# Nanobody variants against a Bacillus thuringiensis RCK C-terminal domain-containing protein

The target is an RCK C-terminal domain-containing protein from Bacillus thuringiensis.

Target sequence: MSIFLGLVEPKALETIEMVFKGITIECFKVKNKALAAEKTIGQLEIRKIYNVTVIAIIRENMKKLFNPGPELVIEEGDMLVVPVERNEVKKLINELLSNRGD

Starting nanobody, numbered sequentially along the chain: QVKLEESGGGLVQAGGSLRLSCAASGSTSSIYVIGWFRQAPGKEREFVADIWLGNGSTYYADSVKGRFTIYRDNYKNTVYLQMNSLKPEDTAVYYCNARVLRGLKKYWGQGTQVTVSS

The two are predicted to dock like this:
Amino acid sequence: MSIFLGLVEPKALETIEMVFKGITIECFKVKNKALAAEKTIGQLEIRKIYNVTVIAIIRENMKKLFNPGPELVIEEGDMLVVPVERNEVKKLINELLSNRGD
Amino acid sequence: QVKLEESGGGLVQAGGSLRLSCAASGSTSSIYVIGWFRQAPGKEREFVADIWLGNGSTYYADSVKGRFTIYRDNYKNTVYLQMNSLKPEDTAVYYCNARVLRGLKKYWGQGTQVTVSS
């Protein structure tokens, strides 16, 4: 199976999905003043706690960052590409990427 | 399962300082962020500051940067908000908020009144 889908030429990653029995690959936009903004992927500890991996980030300028390391800083306007196995993962990502006041 | 108790509010003159405390009890090991919000009469609740308990990373609203400092006690489940150079505009009820990662639950304290007089 090729996990090459939305990483090759994503223009609107939220419309590109790959369904792999119980797993969807979704993208999430980092909103203004999000909890995750200006933190590194490692600082979110989402891999440790939820076994969640960010497989790509699309910057607002459309630069594609594949397989980002834990030191990569998440910026407002980023699109995070995440395999979602459980609804809890989707809720977690939405919580981290939403405005702090929401 | 998590209880938050705020303290340290009161009346203070402009330019003064207060330190708010948020003591967490119950199932506290699962808390990943503790923060402060405030609500002035007739206004919406607004974010003030928060701290990630795992790595100590802090974040502040623009209106309080340089005047307020959030920090935690290493041996207690208590987070502090040191408020310096207080202005009448800081007058509000201050609420502690705890975010629990597992289950994505949020807990609120009852609030503590801060009043800054001219």

All structures and binding changes here are computed predictions, not measurements.

## 1. N55E, R99Y, G103E

In the starting nanobody, Asn55 of CDR2 hydrogen-bonds to the backbone of target Gln43. In CDR3, Gly103 grazes target Tyr50, while Arg99 lies against target Leu35, pairs with Glu95 and hydrogen-bonds to the Arg100 backbone.

The variant is predicted to lower affinity, so the starting design remains the incumbent. It has no reliable bound position. Losing the Arg99 salt bridge while adding acids near Glu95 could be responsible, but the three mutations cannot be separated.

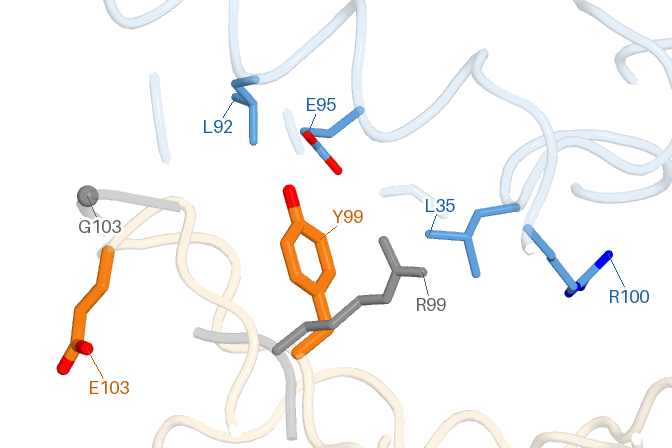
R99Y and G103E near target Leu35, Leu92, Glu95 and Arg100, with old side chains gray, new ones orange and target residues blue. Each close-up shows one of several predicted models, with close polar atoms joined by dashes; the text counts only contacts that most of the models share.

## 2. Y59E, R102E

The binder's Tyr59, in CDR2, rests against target Arg100, and its Arg102, in CDR3, brushes target Ile49 and Tyr50.

Predicted binding trails that of the incumbent, and the variant's placement is uncertain. Glutamate might seem a natural partner for Arg100, but it gives up the flat ring that can lie along an arginine. The charge reversal at 102 may also contribute.

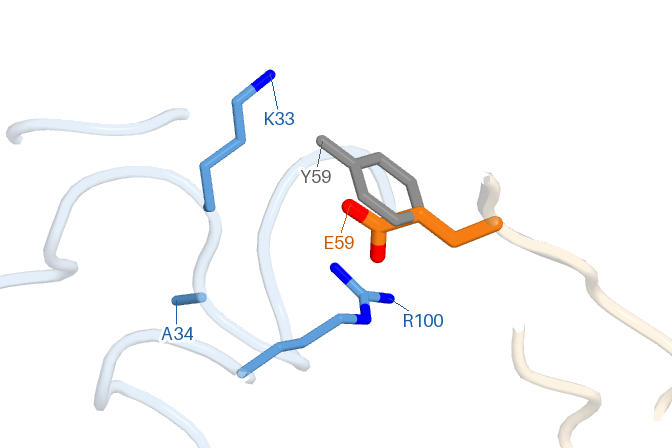
Y59E, overlaid on the incumbent's pose, with target Lys33, Ala34 and Arg100.

## 3. Y32L, L101A, L104D

Tyr32 of CDR1 makes only glancing contact with target Leu35, Glu95 and Leu96. In CDR3, Leu101 sits against target Ile49, Tyr50 and Leu92, with a backbone hydrogen bond to Tyr50, and Leu104 covers target Lys91 and Leu92.

The modelled interface is plausibly less stable, with no dependable docking. Shrinking one leucine and making the other an acid probably strips hydrophobic cover from target Leu92, though no single mutation can be blamed.

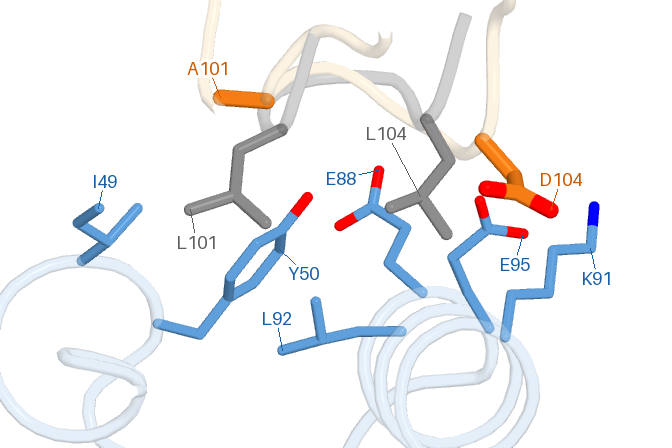
L104D and L101A, overlaid on the incumbent's pose, with target Ile49, Tyr50, Glu88, Lys91, Leu92 and Glu95.

## 4. Y59Q

Here the binder's Tyr59, the ring against target Arg100, changes alone to a neutral amide.

Y59Q is predicted to reduce affinity, and the binder finds no convincing pose. Since both glutamine and glutamate appear in poorer variants, the likely common problem is loss of the aromatic surface.

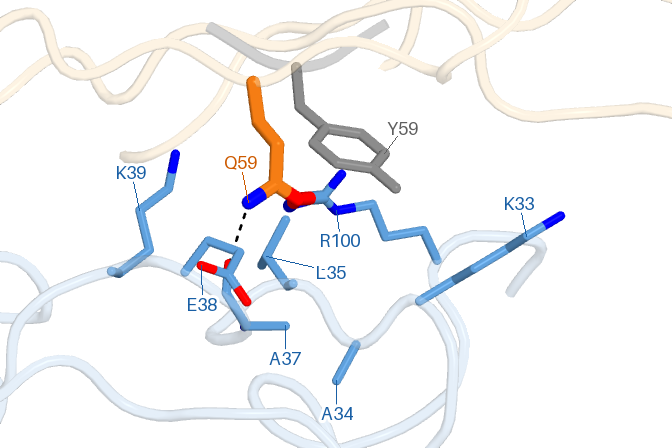
Y59Q with target Lys33, Ala34, Leu35, Ala37, Glu38, Lys39 and Arg100.

## 5. Y32N

The binder's Tyr32, at the fringe of target Leu35, Glu95 and Leu96, becomes a smaller polar residue.

Predicted binding surpasses that of the incumbent, and Y32N is carried forward. Asn32 itself only skims target Ile49, but other contacts shift. Binder Ser57 now nestles against target Lys39, Leu101 trades its packing with Tyr50 for Leu96, and the Gly103 backbone hydrogen-bonds to Tyr50. Removing a bulky, poorly engaged ring may let CDR3 settle more closely.

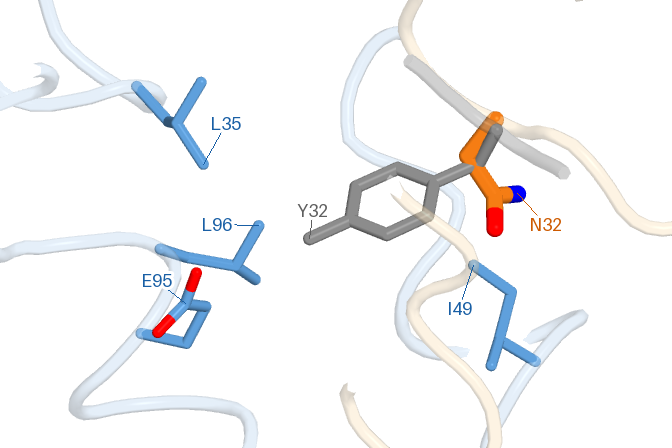
Y32N with target Leu35, Ile49, Glu95 and Leu96.

## 6. N32R, K105P

The newly placed Asn32 lightly contacts target Ile49, while Lys105 of CDR3 has no consistent partner on the target.

The computed interface is plausibly much less stable, and no trustworthy pose emerges. Arginine may crowd position 32, or proline may distort the end of CDR3. The old contacts are too sparse to explain so large a drop.

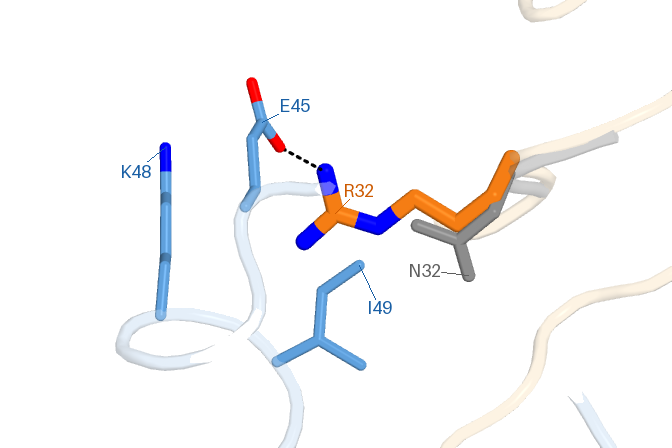
N32R with target Glu45, Lys48 and Ile49.

## 7. D50S

The binder's Asp50, at the start of CDR2, lies against target Arg100 and forms a salt bridge with it.

D50S is predicted to lower affinity sharply, leaving the binding mode unresolved. Serine is shorter and uncharged, so this single mutation suggests that the ion pair is a major anchor.

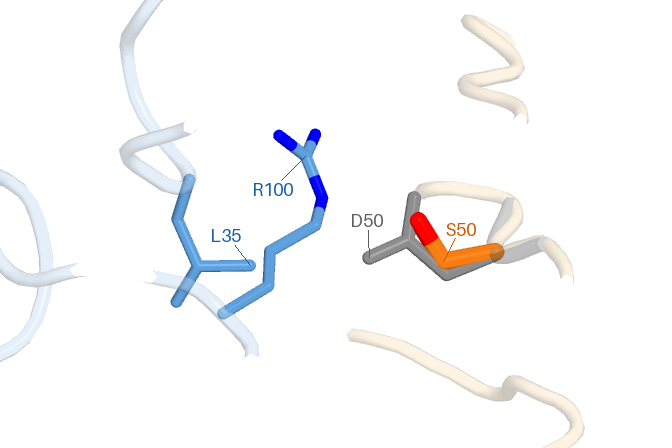
D50S, overlaid on the incumbent's pose, with target Leu35 and Arg100.

## 8. L101R

In the incumbent, Leu101 fits among target Ile49, Leu92 and Leu96, and its backbone hydrogen-bonds to target Tyr50.

Predicted binding falls far behind that of the incumbent, with no well-defined complex. The three side chains around it are aliphatic, and burying a guanidinium among them is probably costly, even with target Glu95 nearby.

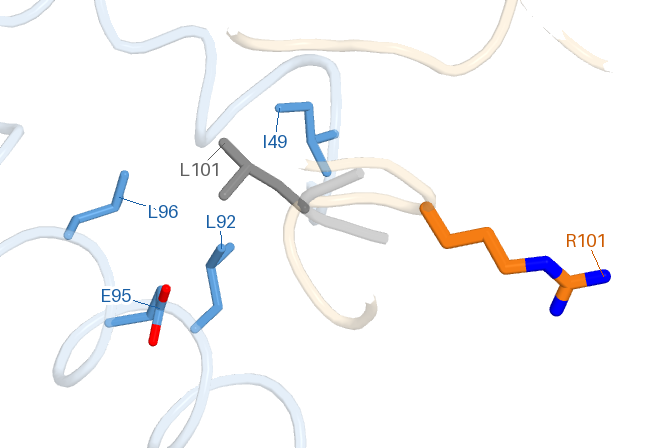
L101R, overlaid on the incumbent's pose, with target Ile49, Leu92, Glu95 and Leu96.

## 9. D50Q

The binder's Asp50, the salt-bridge partner of target Arg100, now becomes a longer, neutral amide.

The interface after D50Q is plausibly far less stable in the prediction, and the binder cannot be placed with confidence. Glutamine can accept hydrogen bonds, but that apparently does not replace a short carboxylate next to the arginine.

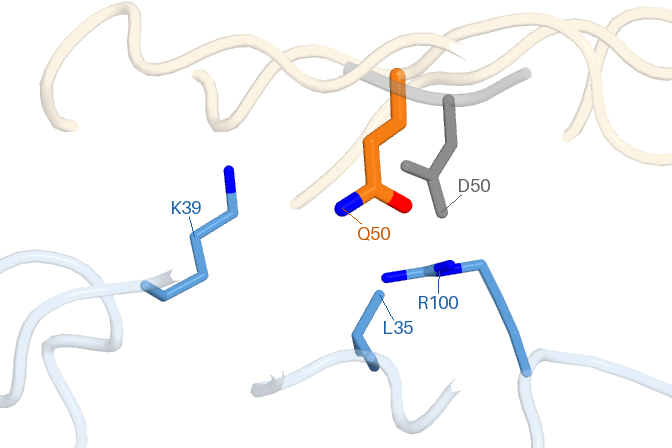
D50Q with target Leu35, Lys39 and Arg100.

## 10. R99I, G103Y

The binder's Arg99 pairs with target Glu95 and hydrogen-bonds to the backbone of target Arg100. Gly103 makes its own backbone hydrogen bond to target Tyr50.

The variant is predicted to be affinity-lowering, although it keeps a defined pose. Ile99 leans on target Leu35 and Tyr103 just reaches Leu92, but all three polar links are gone. Binder Ser57 also loses its packing with target Lys39, and Leu101 with Leu92. The added hydrophobic bulk seems a poor exchange for those interactions.

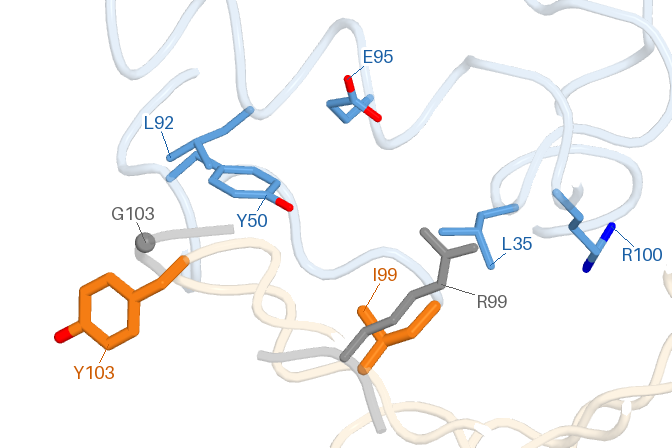
R99I and G103Y with target Leu35, Tyr50, Leu92, Glu95 and Arg100.

## 11. L101E

The binder's Leu101, surrounded by target Ile49, Leu92 and Leu96, is changed to an acid.

Modelled binding lags far behind the incumbent's, and the docking is unreliable. Charges of both signs have now fared badly here, which argues that this patch needs a nonpolar partner.

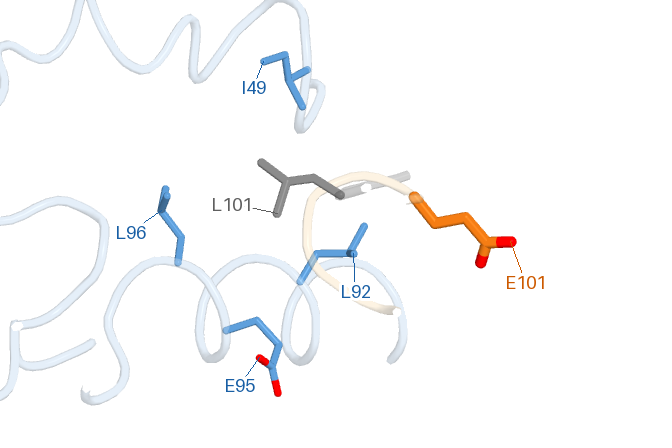
L101E with target Ile49, Leu92, Glu95 and Leu96.

## 12. D50E, R102F, L104F

Binder Asp50 holds target Arg100. Arg102 now lies along target Ile49 and hydrogen-bonds to its backbone, and Leu104 spans target Lys91, Leu92 and Glu95.

The predicted interface is plausibly much less stable, with no settled pose. Glutamate keeps the charge at 50 but may be too long, and two phenylalanines may overfill the CDR3 contact. With three mutations together, neither idea is established.

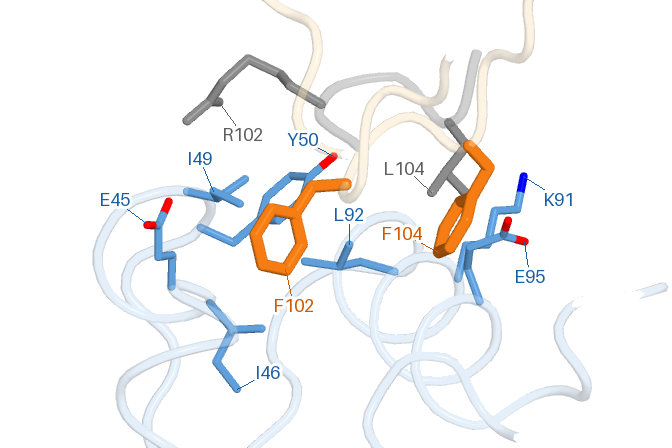
L104F and R102F, overlaid on the incumbent's pose, with target Glu45, Ile46, Ile49, Tyr50, Lys91, Leu92 and Glu95.

## 13. N55G, L101F, L104V

Binder Asn55 touches target Gln43 and hydrogen-bonds to its backbone. Leu101 occupies the patch of target Ile49, Leu92 and Leu96, and Leu104 lies over target Lys91, Leu92 and Glu95.

The variant is predicted to enhance affinity and becomes the incumbent, with all three mutations retained. Phe101 keeps Leu92 and Leu96 and reaches target Leu44 and Glu45, giving up Ile49 and the backbone bond to Tyr50. Val104 keeps the leucine's partners, while Gly55 makes no persistent contact.

Elsewhere, binder Asn32 gains a hydrogen bond to target Glu45, and Trp52 shifts from target Leu44 and Leu96 to Gln43. A ring that fills the hydrophobic site more fully is an attractive explanation, but the credit belongs to the set.

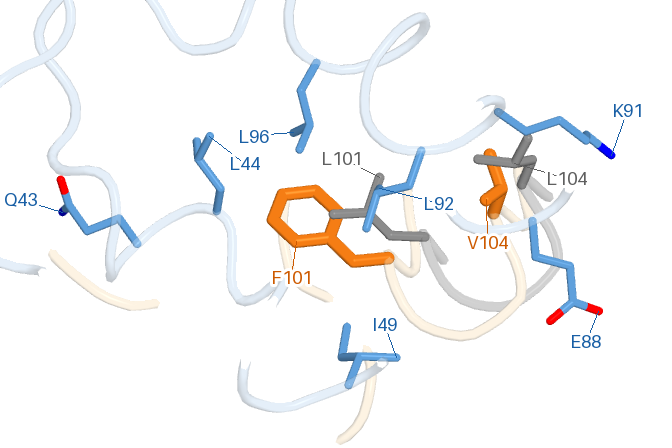
L101F and L104V with target Gln43, Leu44, Ile49, Glu88, Lys91, Leu92 and Leu96.

## 14. Y59F, V104P

Binder Tyr59 now contacts both Lys33 and Arg100 of the target, and Val104 sits on the helical surface of target Lys91, Leu92 and Glu95.

Predicted binding exceeds that of the incumbent, and both mutations are carried forward. Phe59 and Pro104 keep their predecessors' partners, and binder Lys106 actually loses its salt bridge to target Glu95, so the contacts do not explain the gain. Proline may steady CDR3 in its bound shape, and the hydroxyl at 59 appears dispensable.

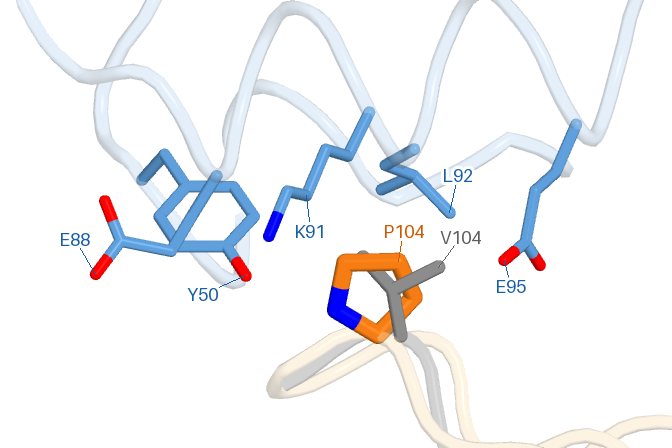
V104P with target Tyr50, Glu88, Lys91, Leu92 and Glu95.

## 15. F101P, P104L

The binder's Phe101 lies among target Leu44, Glu45, Leu92 and Leu96, with Pro104 against target Lys91, Leu92 and Glu95.

The modelled interface is plausibly far less stable, and the bound arrangement becomes uncertain. Proline at 101 is probably too small to fill the site and may bend the loop unfavorably, although the return to leucine at 104 could share the blame.

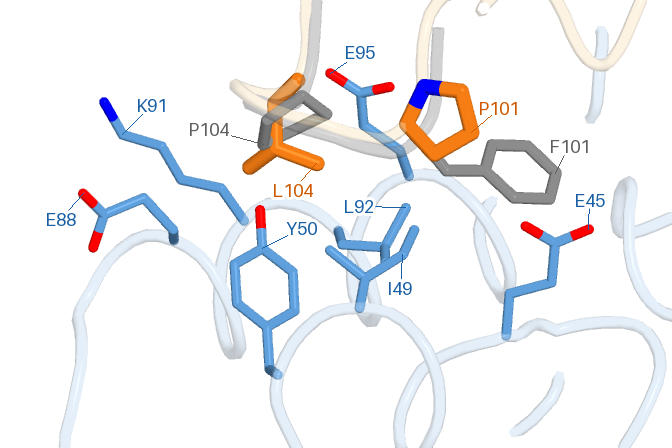
F101P and P104L, overlaid on the incumbent's pose, with target Glu45, Ile49, Tyr50, Glu88, Lys91, Leu92 and Glu95.

## 16. F101L, P104L

The same two binder residues, Phe101 in the hydrophobic site and Pro104 on the adjoining helix, both revert to their original leucines.

The variant is predicted to lower affinity greatly and is not kept, though it still docks. Leu101 returns to target Ile49, Leu92 and Leu96, and Leu104 has the same partners as the proline. Binder Trp52 regains target Leu44, Ser57 packs with Lys39 again, and Arg99 recovers its bond to the Arg100 backbone, but Asn32 loses its bond to Glu45.

Regaining contacts is evidently not enough. Because Gly55 and Phe59 are still present, the result supports Phe101 and Pro104 as a pair, without dividing the benefit between them.

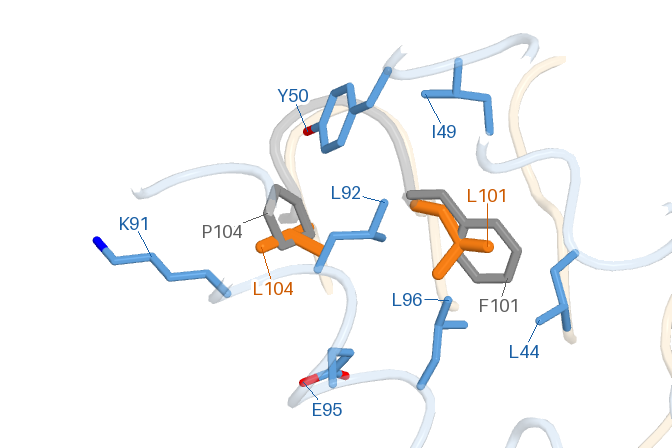
F101L and P104L with target Leu44, Ile49, Tyr50, Lys91, Leu92, Glu95 and Leu96.

## What the target wants

The best design is variant 14, which differs from the start by Y32N, N55G, Y59F, L101F and L104P. It is predicted to bind far better than the starting nanobody, with a confidently modelled interface.

Its sequence: QVKLEESGGGLVQAGGSLRLSCAASGSTSSINVIGWFRQAPGKEREFVADIWLGGGSTFYADSVKGRFTIYRDNYKNTVYLQMNSLKPEDTAVYYCNARVFRGPKKYWGQGTQVTVSS

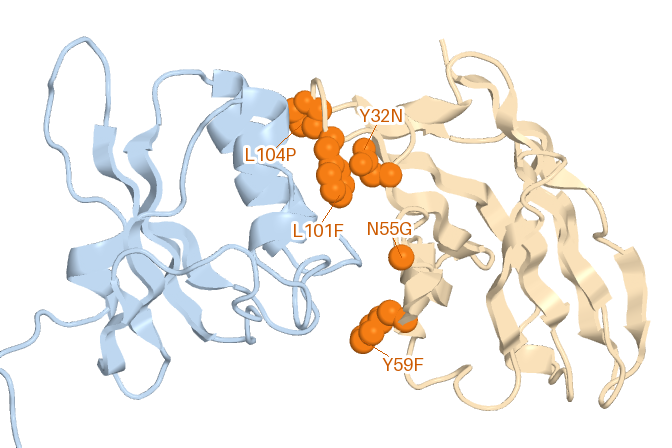
The whole final complex, with the target pale blue, the binder pale orange and side chains that differ from the start as orange spheres.

The predictions favor two anchors. The first surrounds target Arg100, with a salt bridge from binder Asp50 and aromatic cover from Phe47 and Phe59. Nearby, binder Asp62 pairs with target Lys33, Ser57 hydrogen-bonds to Lys39, and Trp52 covers Leu35, Lys39 and Gln43, though none of those three binder residues was varied.

The second is the hydrophobic site around target Leu44, Leu92 and Leu96. Here the predictions favor phenylalanine at binder position 101 together with a compact proline at 104. Around them, they favor keeping Arg99 for target Glu95, Arg102 against Ile49 and Gly103 for its backbone bond to Tyr50, although these were only changed in combinations. At 32 they favor a small polar asparagine, which ends up hydrogen-bonded to target Glu45.

The clearest things to avoid, on these predictions, are neutralizing Asp50, replacing the ring at 59 with a flexible polar side chain, and putting either charge at 101. Variants with alanine or proline at 101, or aspartate or phenylalanine at 104, are also disfavored, but only alongside other mutations.